An antibody Fv against a DUF302 domain-containing protein from Sinorhizobium

The surface covered by the starting antibody lay mainly along one helix of its target, a DUF302 domain-containing protein from Sinorhizobium. The heavy chain rested on a patch of leucine and alanine, while the light chain faced arginines and histidines. All structures and outcomes described here were computed, and none was measured.

Target sequence: MVPSDLENGIASHLSFEQTLARLLHGITRRHLKIFATIDFAADAGSVGMDLRPTAIIIFGNPTIGTHLLQDVQTSALDLPLKVLVYQDSRGEIWITHIDPVTIAERHGLGPEARQAAALMRQLLIELAAEAASR

Starting Fv: VH: EVQLVESGGGLVQPGGSLRLSCAASGFTFSNYGMHWVRQAPGKGLEWVGAINPSSGSTNYADSVKGRFTISADTSKNTAYLQMNSLRAEDTAVYYCARSQGGDYLWYFDYWGQGTLVTVSS VL: DIQMTQSPSSLSASVGDRVTITCRASQVIDDWLAWYQQKPGKAPKLLIYAADKLESGVPSRFSGSGSGTDFTLTISSLQPEDFATYYCQQYLYRPVTFGQGTKVEIK

Predicted structure:
């Protein structure tokens, strides 16, 4: 069972679009690859349904993920790294993610892969903090 | 191999219209913003406008707003710039360029070679 | 709109020289700055993004620095292929805006 990542989410003081742009900036300036940005609200609109702003950024590089995959290949189900930005029912903007250390626990990863997961956690914390305010 | 190829430039009289095309290949078109940037002869670069091909959202510089329209056809991986009510000051090489970060980071890693638009009597 | 002012407008230099170009933003833009190289008759080419991050395939003699309002592009040892016009561009605020350019010419 994956623990709720909403306990690790932070509120953004910026608009949905500004928060998303600042996350993407933080990723690119670290030389990380953006694999995809999925706009769930736009997808909902394409079928005539309403969804408050909701987007996920999928990012990383082979070095970040390979430490986990070399240990247990089923880790790929939880990779690459993902960051969620969404607007809640009160209009507040949130940044959240699955804790990479929890991913390491779920797949039973060894010490080297767990250290990689800890570095991924720190990266996600830094990216979220940079994106949440000026 | 990422490629952007503009076409449709030429000579047009003031008040006339012209449509530019930007054919894209080598990347997932809907994942990037498509932009038009122009350069008057001997001058610097000026951003003209943008489209998000996924949402259809557009943005324009004040200097062209109301006269220029940007569109995209995702089935053809092509963006278009419709220029109406052209003026002499619109004379420039028009580049298409691709933005980063799923159309959120507006710096441009790939550019077309440009197409010349001349607005003259 | 954010004005970007480059200095100098032009400079003459010899192969092997260290060249420094500056760019100033009219408002704080943090590190949301890119540098481009443009040769006559060609499209601009991205050199630097995020003020100091080198684009893939760009020679290491190019470097960027700065944050806030003042930025610098440095070419540590000018090569024959580096004679071009260089532009800075901010991308924090919309519309995105470019500096007026700095032409680097052979002395």

Numbering is sequential along each chain. Binder residues are marked heavy or light, and all others belong to the target. Initially, heavy Tyr104 and Leu105 covered the helix around Leu24, light Trp32 lay against Ala21, Arg22 and His25, and light Asp30 and Asp31 formed salt bridges with Arg134 and Arg29, respectively. Each candidate was made from, and compared with, the best design so far, called the baseline.

The first candidate, with leucine in place of heavy Tyr107 and glutamine in place of light Lys53, ranked better and became the baseline. The lysine had lain against Arg29 and His31, whereas glutamine hydrogen-bonded to His31, plausibly also easing repulsion from the arginine. Heavy position 107 made little contact in either form. Elsewhere, heavy Asn31 gained a hydrogen bond to the Phe35 backbone.

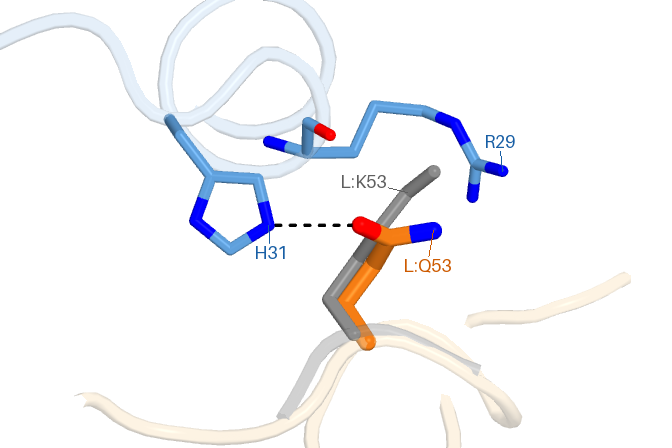
Glutamine in place of light Lys53 near Arg29 and His31, with the old side chain gray, the new one orange and target residues blue. In every panel, a dashed line is a polar contact in that particular model; only those that persist from model to model count as bonds in the text.

With glutamate in place of light Asp30, phenylalanine in place of light Trp32 and aspartate in place of light Tyr93, the modelled interface improved. Light Asp30 had by then no steady partner, but the longer glutamate formed a salt bridge with Arg22. The new aspartate paired with Arg134, which tyrosine had only grazed, and phenylalanine still covered Arg22 and His25. Better charge pairing was a likely contributor, and all three replacements were carried forward.

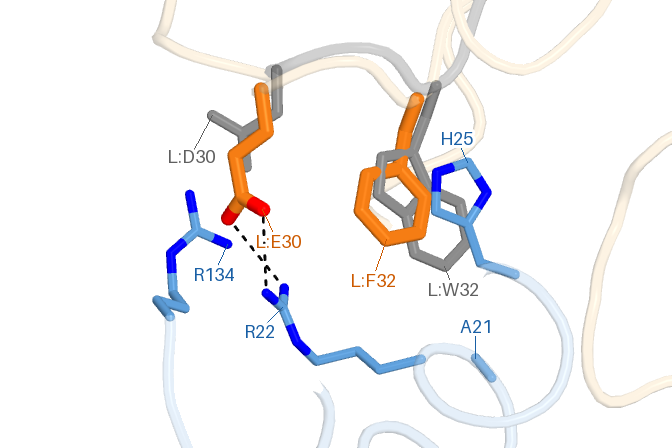
Phenylalanine and glutamate in place of light Trp32 and Asp30, with Ala21, Arg22, His25 and Arg134.

Histidine in place of heavy Gly101, lysine in place of light Asp31 and valine in place of light Ala50 were predicted to destabilize the complex greatly. No reliable binding arrangement emerged. The aspartate had bonded to His25 and Arg29, so lysine presumably turned attraction into repulsion, although added bulk at the other two positions may also have mattered.

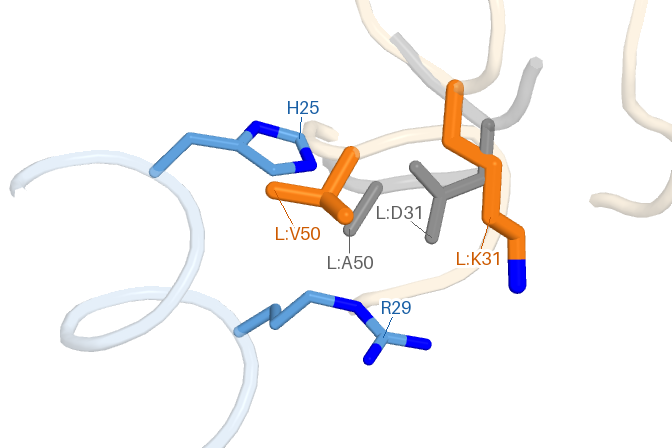
Valine and lysine in place of light Ala50 and Asp31, with His25 and Arg29.

A candidate with aspartate in place of light Glu30 and lysine in place of light Gln53 was predicted to bind worse. The Arg22 salt bridge survived, but lysine gave up the hydrogen bond to His31 and returned a positive charge to the vicinity of Arg29. Light Tyr49 also lost its hold on Thr28.

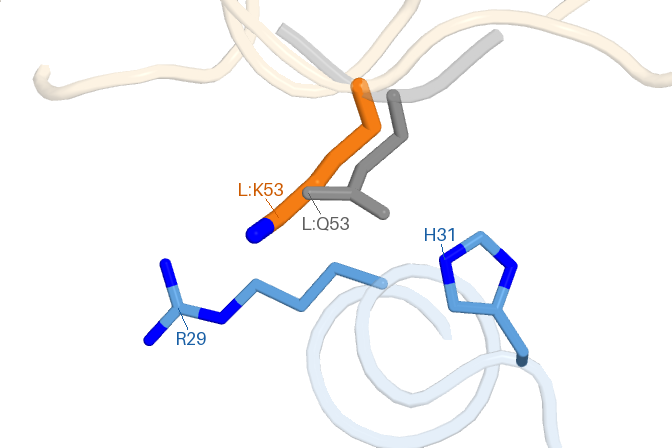
Lysine in place of light Gln53, with Arg29 and His31.

Lysine, leucine and tyrosine in place of light Tyr49, Ala50 and Gln53, respectively, ranked far worse. The original residues had fitted around Thr28, Arg29 and His31, and the altered antibody could not be placed with confidence. Crowding and positive charge near Arg29 were possible causes.

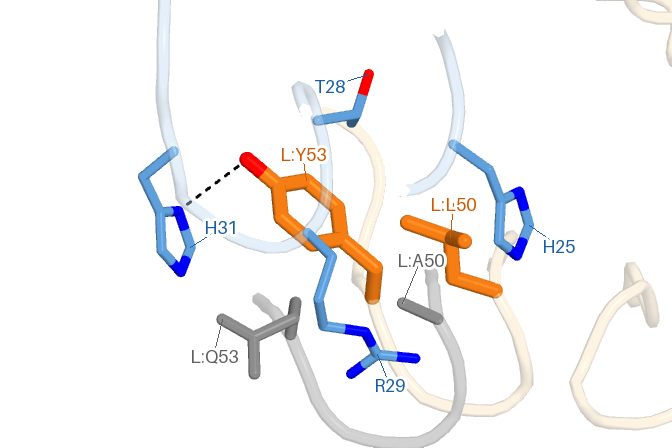
Leucine and tyrosine in place of light Ala50 and Gln53, with His25, Thr28, Arg29 and His31.

Aspartate in place of heavy Gln100, with glutamine in place of both heavy Trp106 and light Leu92, was predicted to stabilize the complex, and this candidate became the baseline. Light Gln92 added a hydrogen bond to Arg134, which leucine could only rest against. Heavy position 100 still touched Ile34, and heavy position 106 still lacked a steady partner. Nearby, the heavy Gly101 backbone bonded to Thr37, and heavy Tyr104 shifted from Thr37 and Asp39 onto Ala21 and Leu24, suggesting that the loop had resettled.

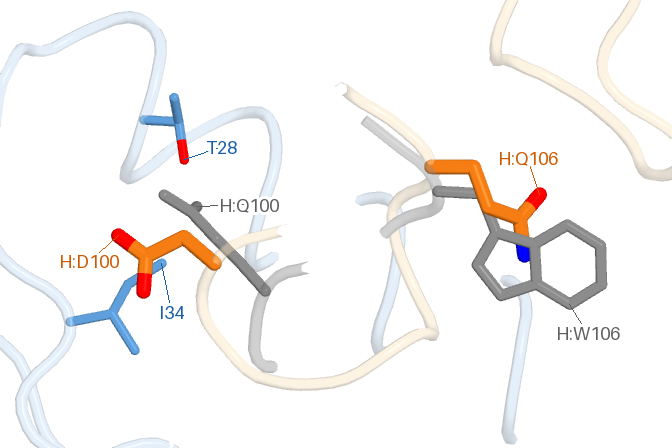
Aspartate and glutamine in place of heavy Gln100 and Trp106, with Thr28 and Ile34.

With leucine in place of heavy Gly101, lysine in place of heavy Tyr104 and glutamine in place of light Phe32, the modelled interaction became much weaker. Deprived of two rings that had covered the helix, the antibody settled elsewhere. The leucine met Leu119, Met120 and Leu123, the lysine paired with Glu112, and the glutamine bonded to Asn61, apparently a poor exchange for the original site.

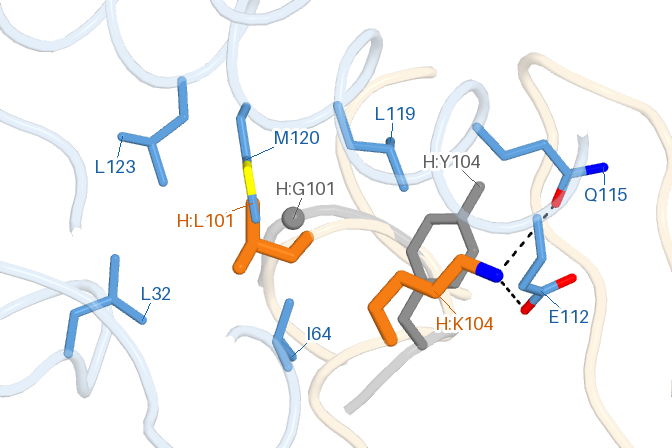
Lysine and leucine in place of heavy Tyr104 and Gly101, with the old binder overlaid on the new pose near Glu112, Gln115, Leu119, Met120 and Leu123.

Tyrosine in place of heavy Asn31 and threonine in place of light Phe32 made the modelled interface deteriorate sharply. The tyrosine traded a hydrogen bond to the Phe35 backbone for contact with Ala36, and the small threonine touched His25 but not Arg22. Heavy Gly101 also lost Thr37, and heavy Tyr104 left Ala21 and Leu24.

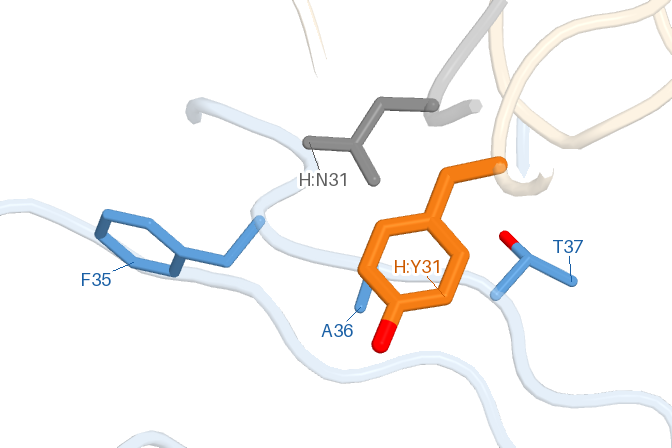
Tyrosine in place of heavy Asn31, with Phe35, Ala36 and Thr37.

A candidate bearing asparagine in place of light Phe32 and leucine in place of light Gln92 ranked worse. Asparagine lacked the ring's contact with Arg22, while leucine stayed against Arg134 without a hydrogen bond. Either loss could have contributed.

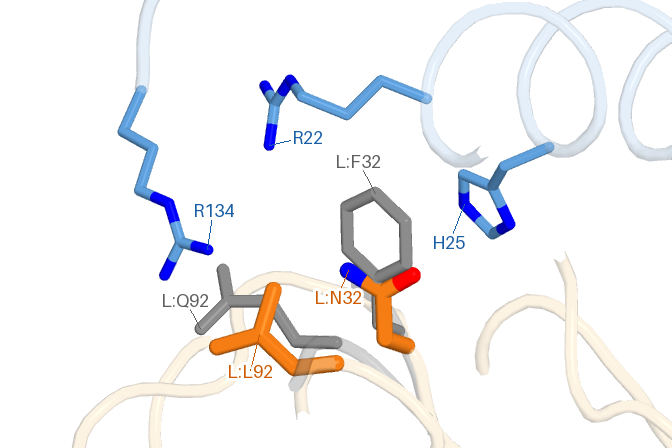
Asparagine and leucine in place of light Phe32 and Gln92, with Arg22, His25 and Arg134.

Glutamate in place of heavy Asp100, aspartate in place of light Glu30 and glutamine in place of light Glu55 weakened the modelled interaction. The shorter light Asp30 retained Arg22 but missed Arg134, which glutamate touched in this baseline. Heavy Glu100 remained on Ile34, yet its loop lost contacts with Thr37, Ala21 and Leu24. Light position 55 had no steady partner before or after.

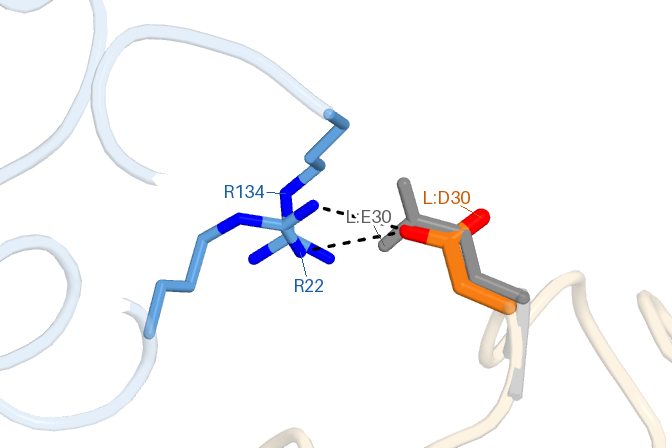
Aspartate in place of light Glu30, with Arg22 and Arg134.

Phenylalanine in place of both heavy Ser55 and heavy Tyr104, with leucine in place of light Tyr49, left predicted binding about the same, so the baseline stood. Heavy Phe55 gained packing against Asp39, Ala42 and Asp43, and heavy Phe104 kept Leu20 and Leu24. Light Leu49 touched Thr28 and Arg29 but could not hydrogen-bond to His31. Gains and losses may have cancelled.

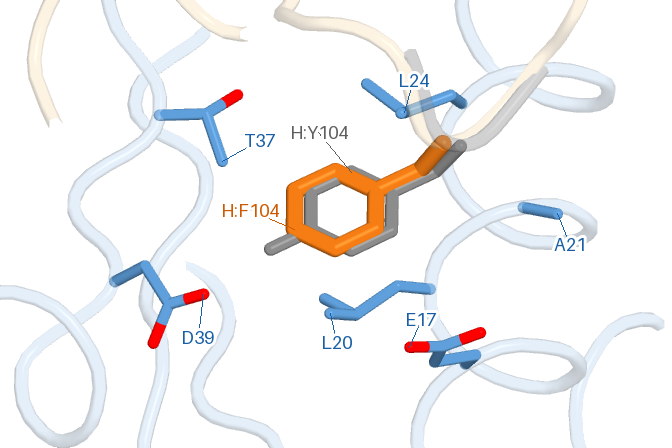
Phenylalanine in place of heavy Tyr104, with Glu17, Leu20, Ala21, Leu24, Thr37 and Asp39.

With asparagine in place of heavy Gly101, leucine in place of light Asp52 and phenylalanine in place of light Asp93, the antibody was predicted to bind worse. The two light replacements removed salt bridges to Arg29 and Arg134. The asparagine lay against Leu24 and Ile34 without glycine's backbone bond to Thr37, and heavy Asn31 released Phe35. New packing seemingly did not repay the polar losses.

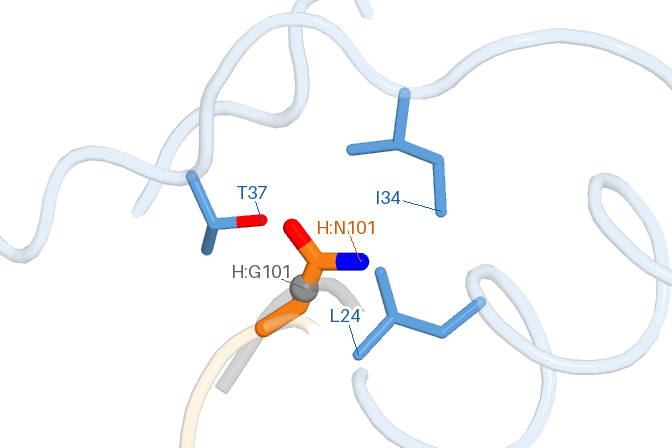
Asparagine in place of heavy Gly101, with Leu24, Ile34 and Thr37.

Phenylalanine in place of light Tyr49 and histidine in place of light Tyr91 were predicted to destabilize the complex. Phenylalanine lay against Thr28, Arg29 and His31 but had no hydroxyl for bonding. Light Tyr91 had both covered and hydrogen-bonded to His25, which the shorter histidine scarcely reached.

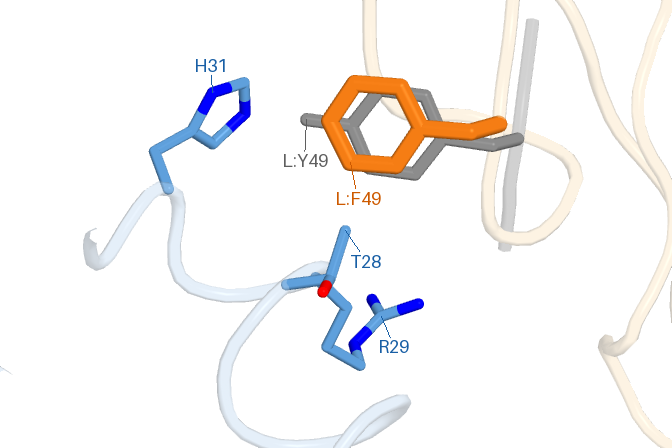
Phenylalanine in place of light Tyr49, with Thr28, Arg29 and His31.

Histidine in place of light Phe32 and valine in place of light Leu54 ranked far worse. The smaller, more polar ring kept His25 but lost Arg22, and the bond from heavy Gly101 to Thr37 disappeared. Light Leu54 had only brushed His31. These modest changes did not fully explain so large a decline.

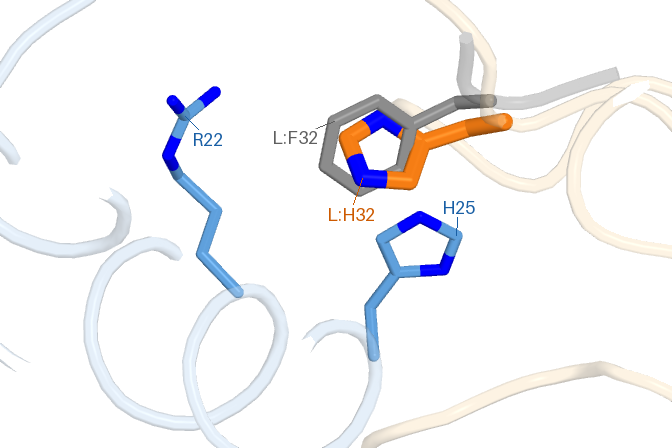
Histidine in place of light Phe32, with Arg22 and His25.

Alanine in place of heavy Ser55, asparagine in place of light Tyr49 and serine in place of light Ala50 left the ranking essentially unchanged and were not kept. Heavy position 55 remained peripheral, and light Ser50 stayed against Arg29, though without the backbone hydrogen bond. Light Asn49 surrendered most of the tyrosine's contacts, suggesting that they were dispensable here.

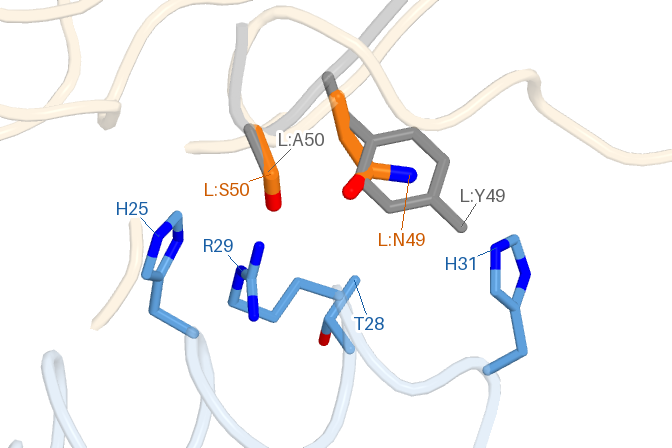
Asparagine and serine in place of light Tyr49 and Ala50, with His25, Thr28, Arg29 and His31.

The best design overall was the sixth candidate, which ranked far better than the start and had a confidently predicted interface. Its accumulated replacements were heavy Asp100, Gln106 and Leu107, and light Glu30, Phe32, Gln53, Gln92 and Asp93.

Final Fv: VH: EVQLVESGGGLVQPGGSLRLSCAASGFTFSNYGMHWVRQAPGKGLEWVGAINPSSGSTNYADSVKGRFTISADTSKNTAYLQMNSLRAEDTAVYYCARSDGGDYLQLFDYWGQGTLVTVSS VL: DIQMTQSPSSLSASVGDRVTITCRASQVIEDFLAWYQQKPGKAPKLLIYAADQLESGVPSRFSGSGSGTDFTLTISSLQPEDFATYYCQQYQDRPVTFGQGTKVEIK

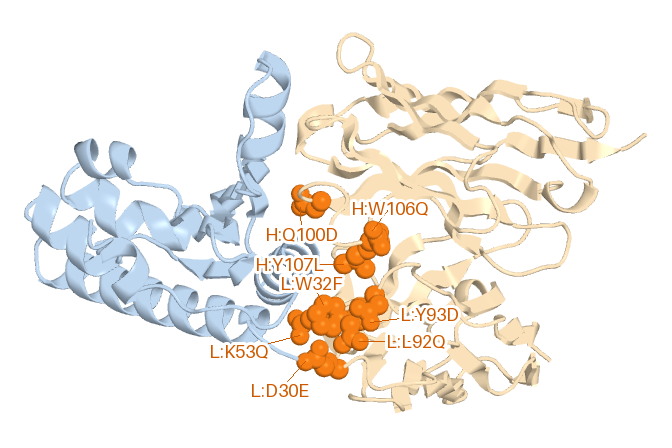
The final complex, with the target pale blue, the binder pale orange and side chains that differ from the start as orange spheres.

Because replacements always came in groups, the preferences of single positions remain inferences. The predictions favored a light chain that met the target's arginines with acids: light Glu30 for Arg22, light Asp31 and Asp52 for Arg29, and light Asp93 for Arg134. They also favored neutral hydrogen-bonding partners, namely light Gln53, Tyr91 and Gln92, and a large hydrophobic ring at light position 32 spanning Arg22 and His25. In the heavy chain, the favored arrangement placed an aromatic residue at 104 and leucine at 105 over the Leu24 patch, with heavy Asn31 and Gly101 bonded to the adjoining strand. Light position 49 and heavy position 55 appeared more tolerant. The predictions argued against positive charge near Arg29, bulk at heavy position 101 or light position 50, and smaller polar residues in place of light Phe32.